# Fitting an antibody Fv to a DUF3791 domain

How do you grip a surface where positive charge, greasy side chains and exposed backbone sit close together? Charged and polar groups give up water on binding and need partners in return, while nonpolar groups need a close fit. That was the problem posed by this helix-and-loop site on a DUF3791 domain-containing protein from Bacteroidales.

Target: MSRDKYNMLQYTVALVSEFSAHFGISQQQALNYLVRFKGLAHLEEFYNILHTHSFNDSIDALAKVCRNNGGRL

Starting Fv: VH: EVQLQQSGPELVKPGASVKISCKASGYSSTNYLLNWVKQSHGKNLEWIGLILTLTSYPRYNQKFKGKATLTVDKSSRTAYMELLSLTSEDSAVYYCARDDILETWYPVWGAGTTVTVSS VL: DIQMTQTTSSLSASLGDRVTISCRASQDISNDLHWYQQKPDGTVNLLIFYASNLQSGVPSRFSGSGSGTDYSLTISNLEQEDIATYFCQQNRDFPDTFGGGTKLEIK

A model of the two together, with the target as the first chain:
């Protein structure tokens, strides 16, 4: 695993955990939600920008992407 | 399975407020989305909003902001909708309906609460 | 807001008939289209979710089809208990919106 992929994976795990805490859902629910409603795809595409922002700002961005793709959170 | 029990019919005066309830029973996850839907004259269905029951995180249809307030009492598994400054246009049947966070259709509906605003 | 249109407000058919109820969205809703049955007593039941999936416990004579903006509910072999009003719903974008309903009567 490349160093860049490792760093993105670690950021993804942390962001899923913070998303889970923000909405009061399990980490599995948060992961499944972010996958289903395109939030995880957005994170992968815009990782270089997202990881420089606060978790709250990144959570807001992911939630908005999910809502634009049928998500309800 | 999950059932939603709604409070009984309400007869209220114009200008007053009313608070109706929706209680979940049965075995299920304690964290779900509870939707509220207005039905006017036995036909038009309008989505009022939803609330995430564990964190009380609400989302409103812009049309109903300022009219409806959604809350949850987690200990009793009871959701509430308060309607403010009632007019005859608020006379309707109000449904609660549950969806899952991952599956966004409404498999479980309450029986409805009739609100009648007398002029 | 996404507008949902059911052009047929009422429909009369005979027992055993096949009926089709149409629903059109004002924009692509990516199969986030669901069908509900409201009985005369006000009871609301989910029939079809995500355009074509039959809810558990719903008779197989109900089926859904369509994609994009155009969707249909089909009831084959119509039965007396199917007297109801049928609503389509989208929840692709907030706010959720419903069609105006199609009232089904049996002659």

Numbering is sequential along each chain rather than by an antibody scheme. All structures and outcomes here were computed, not measured. Each variant was made from the best design so far, the parent, and compared with it.

## Variant 1

Heavy-chain D99→P with L102→F seemed to disfavor complex formation in the predictions. In the parent's CDR-H3, D99 formed a salt bridge with target R72, while L102 lay against target N32 and Y33 and hydrogen-bonded through its backbone to target R36. The variant had no reliable pose. Proline removed the charge and restricted the backbone, but phenylalanine could have contributed too.

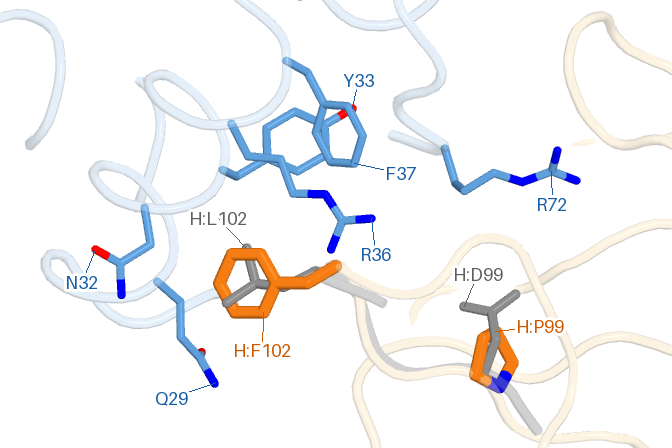
Heavy-chain D99→P and L102→F near target Y33, R36 and R72, with old side chains gray, new ones orange and target residues blue. Each close-up shows one of several predicted models, with close polar atoms joined by dashes; the text counts only contacts that most of the models share.

## Variant 2

With heavy-chain L102→D alone, the Fv was predicted to bind less strongly. Aspartate offered less nonpolar surface to target N32 and Y33, but without a dependable model the cause stayed uncertain.

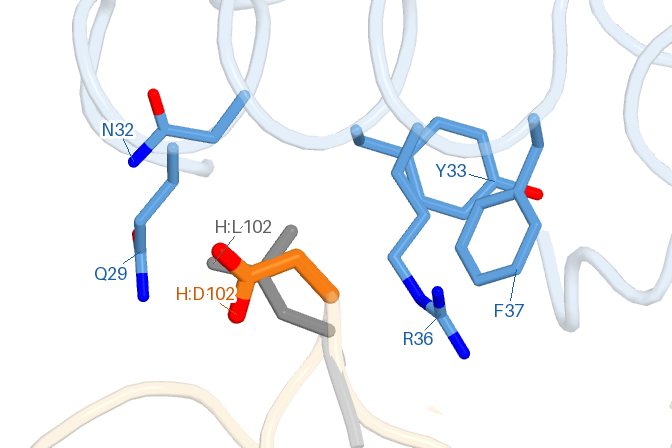
Heavy-chain L102→D beside target N32, Y33 and R36.

## Variant 3

Carrying heavy-chain T104→D, the Fv made a weaker predicted interaction. This CDR-H3 threonine had rested against target R72. An acid near arginine sounds attractive, but no clear binding mode emerged.

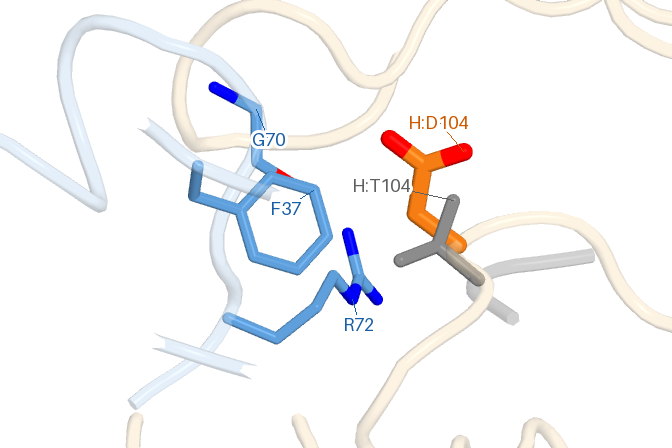
Heavy-chain T104→D near target F37 and R72.

## Variant 4

The predicted verdict on heavy-chain T104→Y was an impaired binder. It could not be placed reliably either. Together with the aspartate result, this suggested that the spot beside target R72 suited a small, uncharged side chain.

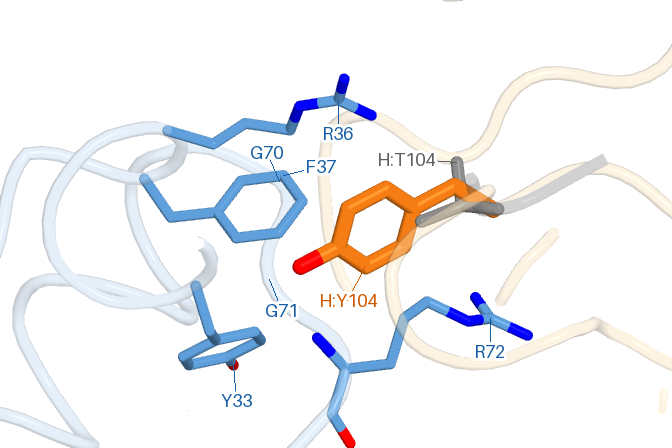
Heavy-chain T104→Y laid onto the parent's pose, near target R36, F37 and R72.

## Variant 5

In a word, the prediction for heavy-chain N31→S with light-chain S52→T was neutral. In CDR-H1, N31 had hydrogen-bonded to the backbone of target G24, whereas serine only grazed target G24, I25 and Q29, so that bond appeared dispensable. Light-chain position 52 had no lasting contact either way. The starting Fv remained the parent.

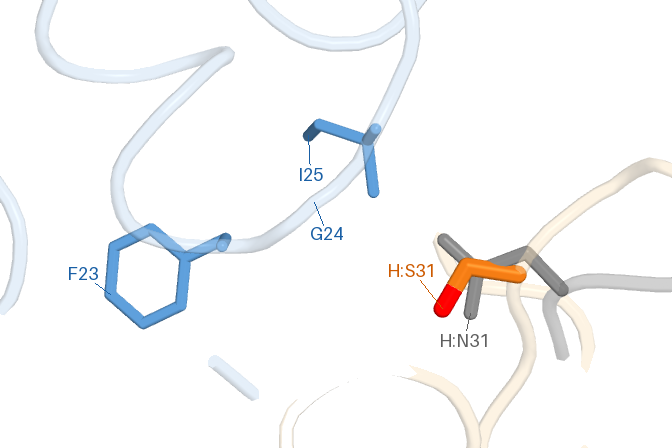
Heavy-chain N31→S beside target F23, G24 and I25.

## Variant 6

Heavy-chain L33→G, T55→N and R59→F with light-chain F94→Y were predicted to disfavor the complex. Heavy-chain L33 had contacted target R72, T55 had brushed target F23 and G24, and R59 had bonded to the target L73 backbone despite lying near the like-charged target R67. Light-chain F94 had leaned on both target arginines. The new pose was uncertain, and no single mutation could be blamed.

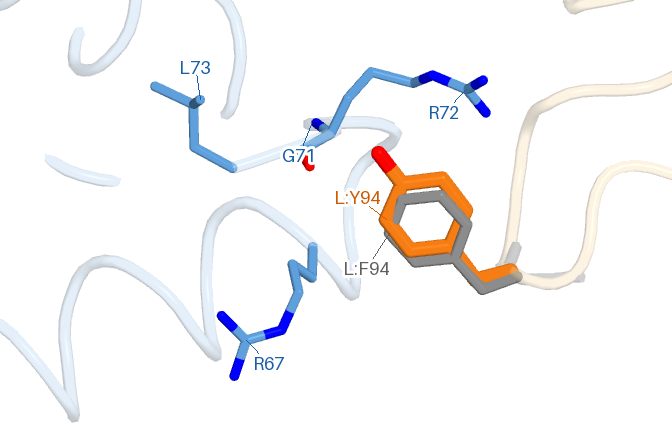
Light-chain F94→Y laid onto the parent's pose, near target R67, R72 and L73.

## Variant 7

With heavy-chain L54→S and light-chain N91→T, the Fv was expected to bind far more strongly. In CDR-H2, leucine had hardly reached target G24. Serine settled against it and hydrogen-bonded to the target F23 backbone, while heavy-chain T55 gained packing on F23. Light-chain position 91 still just skimmed target G70 and R72. A small hydroxyl meeting exposed backbone was the likelier explanation, though the mutations were not tested separately. Both went into the new parent.

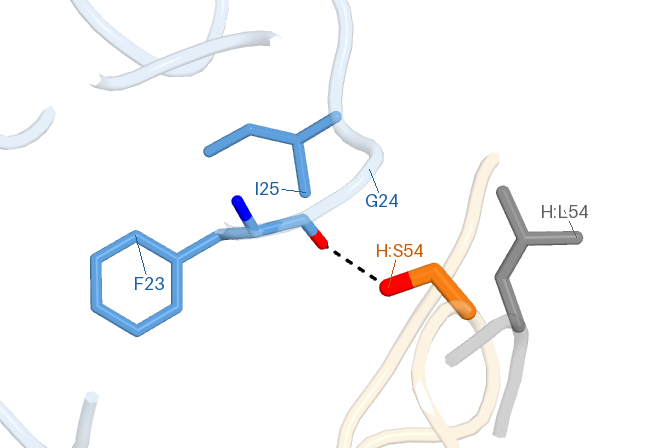
Heavy-chain L54→S beside target F23 and G24.

## Variant 8

Carrying heavy-chain N35→Y and L52→R, the Fv had a far weaker predicted interaction. N35 had hydrogen-bonded to target R72, and L52 had nestled against target F23 and L73. No trustworthy pose resulted. Crowding the arginine and putting charge on a greasy patch were both plausible causes.

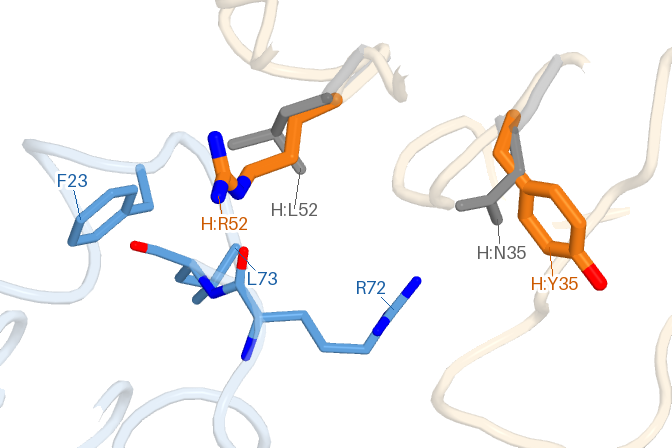
Heavy-chain N35→Y and L52→R laid onto the parent's pose, near target F23, R72 and L73.

## Variant 9

For heavy-chain T55→R, the computed verdict was an improved binder. Threonine had simply packed against target F23. Arginine lay along target F23 and G24 and hydrogen-bonded to the backbone of target A21 and H22, and heavy-chain Y57 also gained a bond to the H22 backbone. Carbonyls exposed at the end of a helix probably suited this long, positively charged donor. R55 was carried forward.

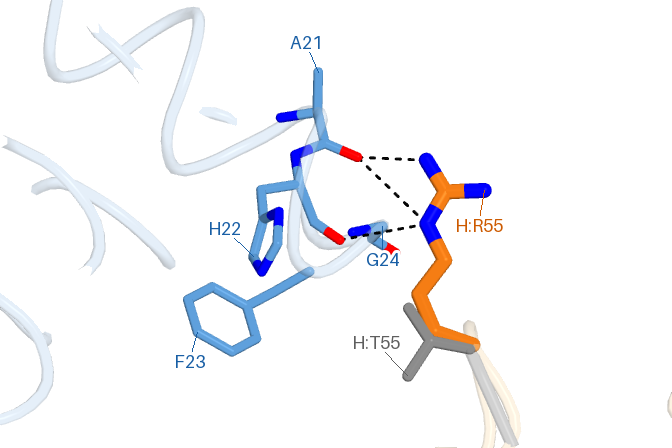
Heavy-chain T55→R beside target A21, H22, F23 and G24.

## Variant 10

Heavy-chain S54→A, R55→G and Y106→L with light-chain R92→K were, in a word, worse by prediction. Heavy-chain A54 still touched target G24 but lost the bond to target F23, while G55 and L106 made no steady contact. Light-chain K92 gave up arginine's bonds to the target N68 and N69 backbone, and heavy-chain R59 let go of target L73. The shared loss of backbone hydrogen bonds probably mattered.

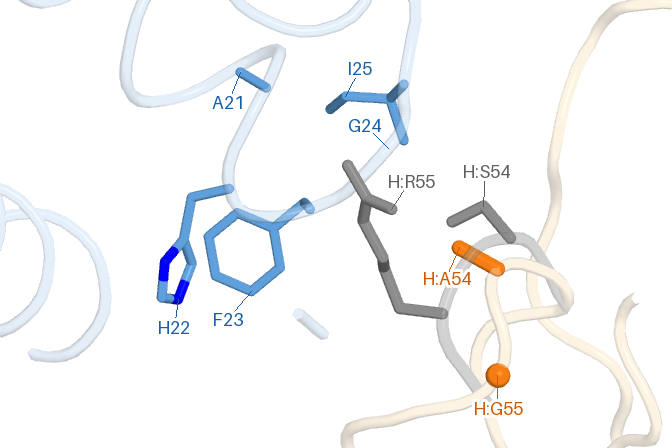
Heavy-chain S54→A and R55→G near target A21, H22, F23 and G24.

## Variant 11

Heavy-chain R55→Q with Y106→Q seemed to disfavor the modelled complex. Q55 kept the backbone bond to target A21 but not to H22, and Q106 lost tyrosine's faint contact with target R72. CDR-H3 also lost contacts with target N32, Y33 and R36, although heavy-chain W105 reached target R72. Either loop could have been responsible.

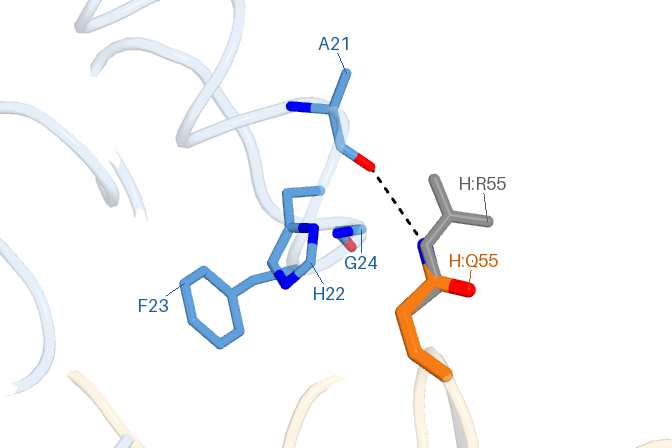
Heavy-chain R55→Q beside target A21, H22 and F23.

## Variant 12

With heavy-chain S54→E and R55→K, binding was predicted to weaken. Glutamate touched target G24 without serine's bond to target F23. Lysine bonded to the target A21 backbone but only packed against H22. Positive charge alone apparently did not reproduce the reach of arginine's guanidinium group.

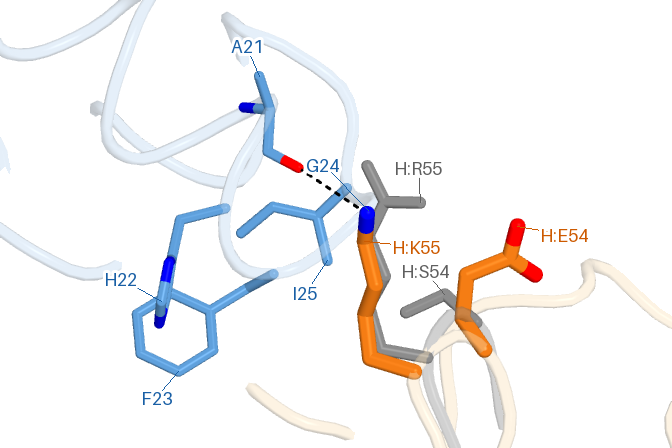
Heavy-chain S54→E and R55→K near target A21, H22, F23 and G24.

## Variant 13

Carrying heavy-chain N31→S, Y57→I and L102→D with light-chain F94→L, the Fv made a stronger predicted interaction. Heavy-chain S31 kept the bond to target G24 and added one from its backbone to target Q29. I57 stayed on target F23 but lost the bond to H22, and D102 preserved leucine's contacts. Light-chain L94 drew back from target R72.

Elsewhere, heavy-chain S54 and R59 gained bonds to the backbone of target G24 and R72, respectively, and light-chain D32 formed a salt bridge with target R36. All four mutations were kept. Since L102→D had fared worse alone in the starting Fv, its effect may have depended on context, or other gains may have covered its cost.

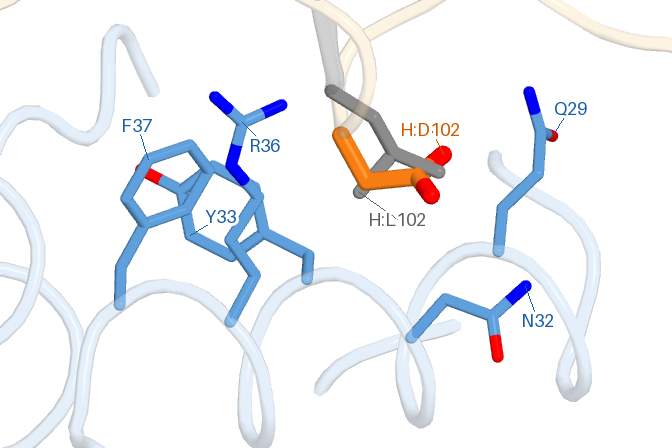
Heavy-chain L102→D beside target N32, Y33 and R36.

## Variant 14

The predicted verdict on heavy-chain I101→Q with light-chain R92→N was a badly impaired binder. Isoleucine had packed against target Y33 and L73. Glutamine stayed on L73, touched target I25 and bonded to target Q29, but left Y33. Heavy-chain N35 also lost its bond to target R72, and S54 its bond to target G24. Light-chain position 92 was marginal before and after, so a polar amide in a nonpolar spot was the likelier culprit.

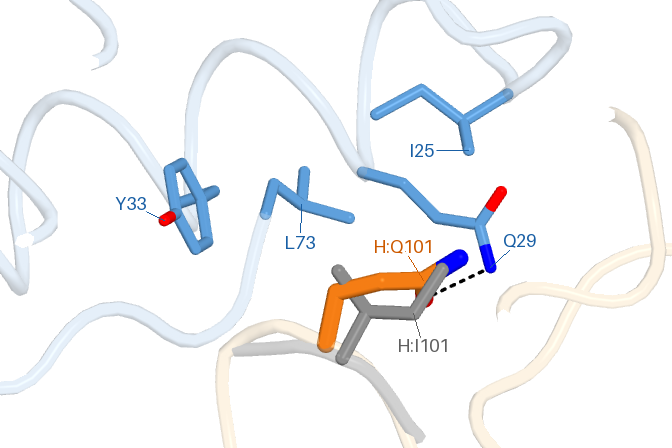
Heavy-chain I101→Q among target I25, Q29, Y33 and L73.

## Variant 15

Summed up, the prediction for heavy-chain N35→F with light-chain Y50→F, T91→V and D96→G was far worse. Target R72 lost its hydrogen bond from heavy-chain N35, its salt bridge with light-chain D96 and its backbone bond from heavy-chain R59. Light-chain positions 50 and 91 kept their glancing contacts. Stripping the arginine of polar partners probably did the damage.

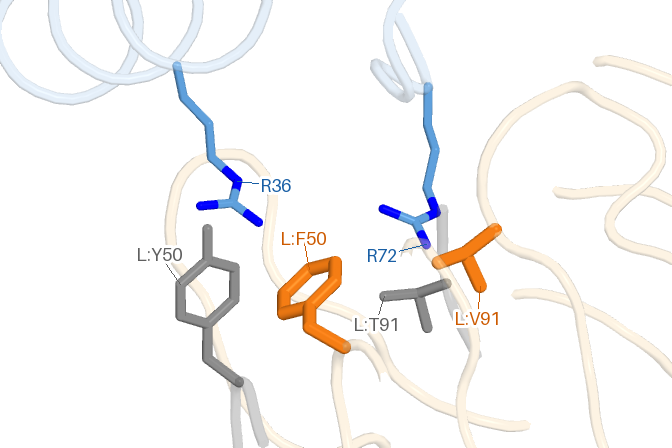
Light-chain Y50→F and T91→V near target R36 and R72.

## Variant 16

Heavy-chain D99→E with Y106→F was predicted to favor complex formation. Glutamate kept the salt bridge to target R72 and now packed against it too, while position 106 remained peripheral. Heavy-chain I101, T104 and W105 gained packing on target I25, F37 and R36, respectively, as S31 and L33 lost some of theirs. The longer acid may have let CDR-H3 seat better, though its effect was not isolated. Both mutations were retained.

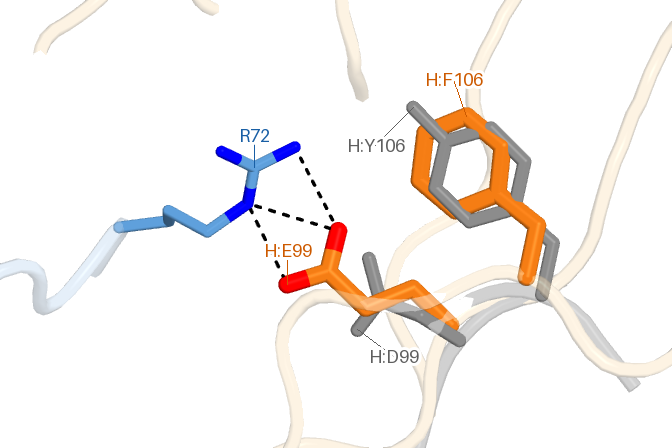
Heavy-chain D99→E and Y106→F near target R72.

## Variant 17

With heavy-chain E99→R and light-chain D96→R, the Fv was expected to bind far less strongly. Both acids had formed salt bridges with target R72, and the variant had no convincing pose. Replacing attraction with repulsion was the natural explanation.

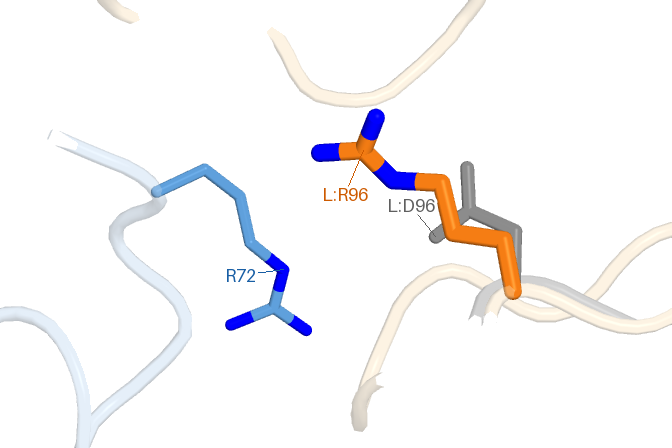
Light-chain D96→R beside target R72.

## What this target wants

Variant 16 was the best design, with a confidently modelled interface and far better predicted binding than the start. It carried heavy-chain N31→S, L54→S, T55→R, Y57→I, D99→E, L102→D and Y106→F, plus light-chain N91→T and F94→L.

Final Fv: VH: EVQLQQSGPELVKPGASVKISCKASGYSSTSYLLNWVKQSHGKNLEWIGLILTSRSIPRYNQKFKGKATLTVDKSSRTAYMELLSLTSEDSAVYYCAREDIDETWFPVWGAGTTVTVSS VL: DIQMTQTTSSLSASLGDRVTISCRASQDISNDLHWYQQKPDGTVNLLIFYASNLQSGVPSRFSGSGSGTDYSLTISNLEQEDIATYFCQQTRDLPDTFGGGTKLEIK

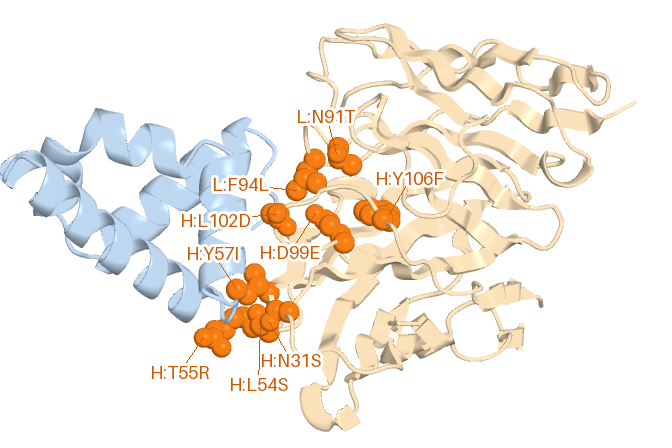
The final complex, with the target pale blue, the Fv pale orange and side chains that differ from the start as orange spheres.

The predictions favored surrounding target R72 with acids at heavy-chain 99 and light-chain 96, a small amide at heavy-chain 35 and threonine at heavy-chain 104. Along the backbone of target A21 to G24, they favored hydrogen-bond donors: a small serine at heavy-chain 54 and a long arginine at 55. Between those anchors, they favored aliphatic side chains, with heavy-chain L52 on target F23 and L73, and heavy-chain I101 on target I25, Y33 and L73.

They argued against removing or reversing the acids, putting aromatic rings at heavy-chain 35 or 104, making heavy-chain 52 or 101 polar, or giving up the CDR-H2 bonds to the target backbone. Most of these preferences came from combined mutations, so they are firmer for each patch than for any one residue.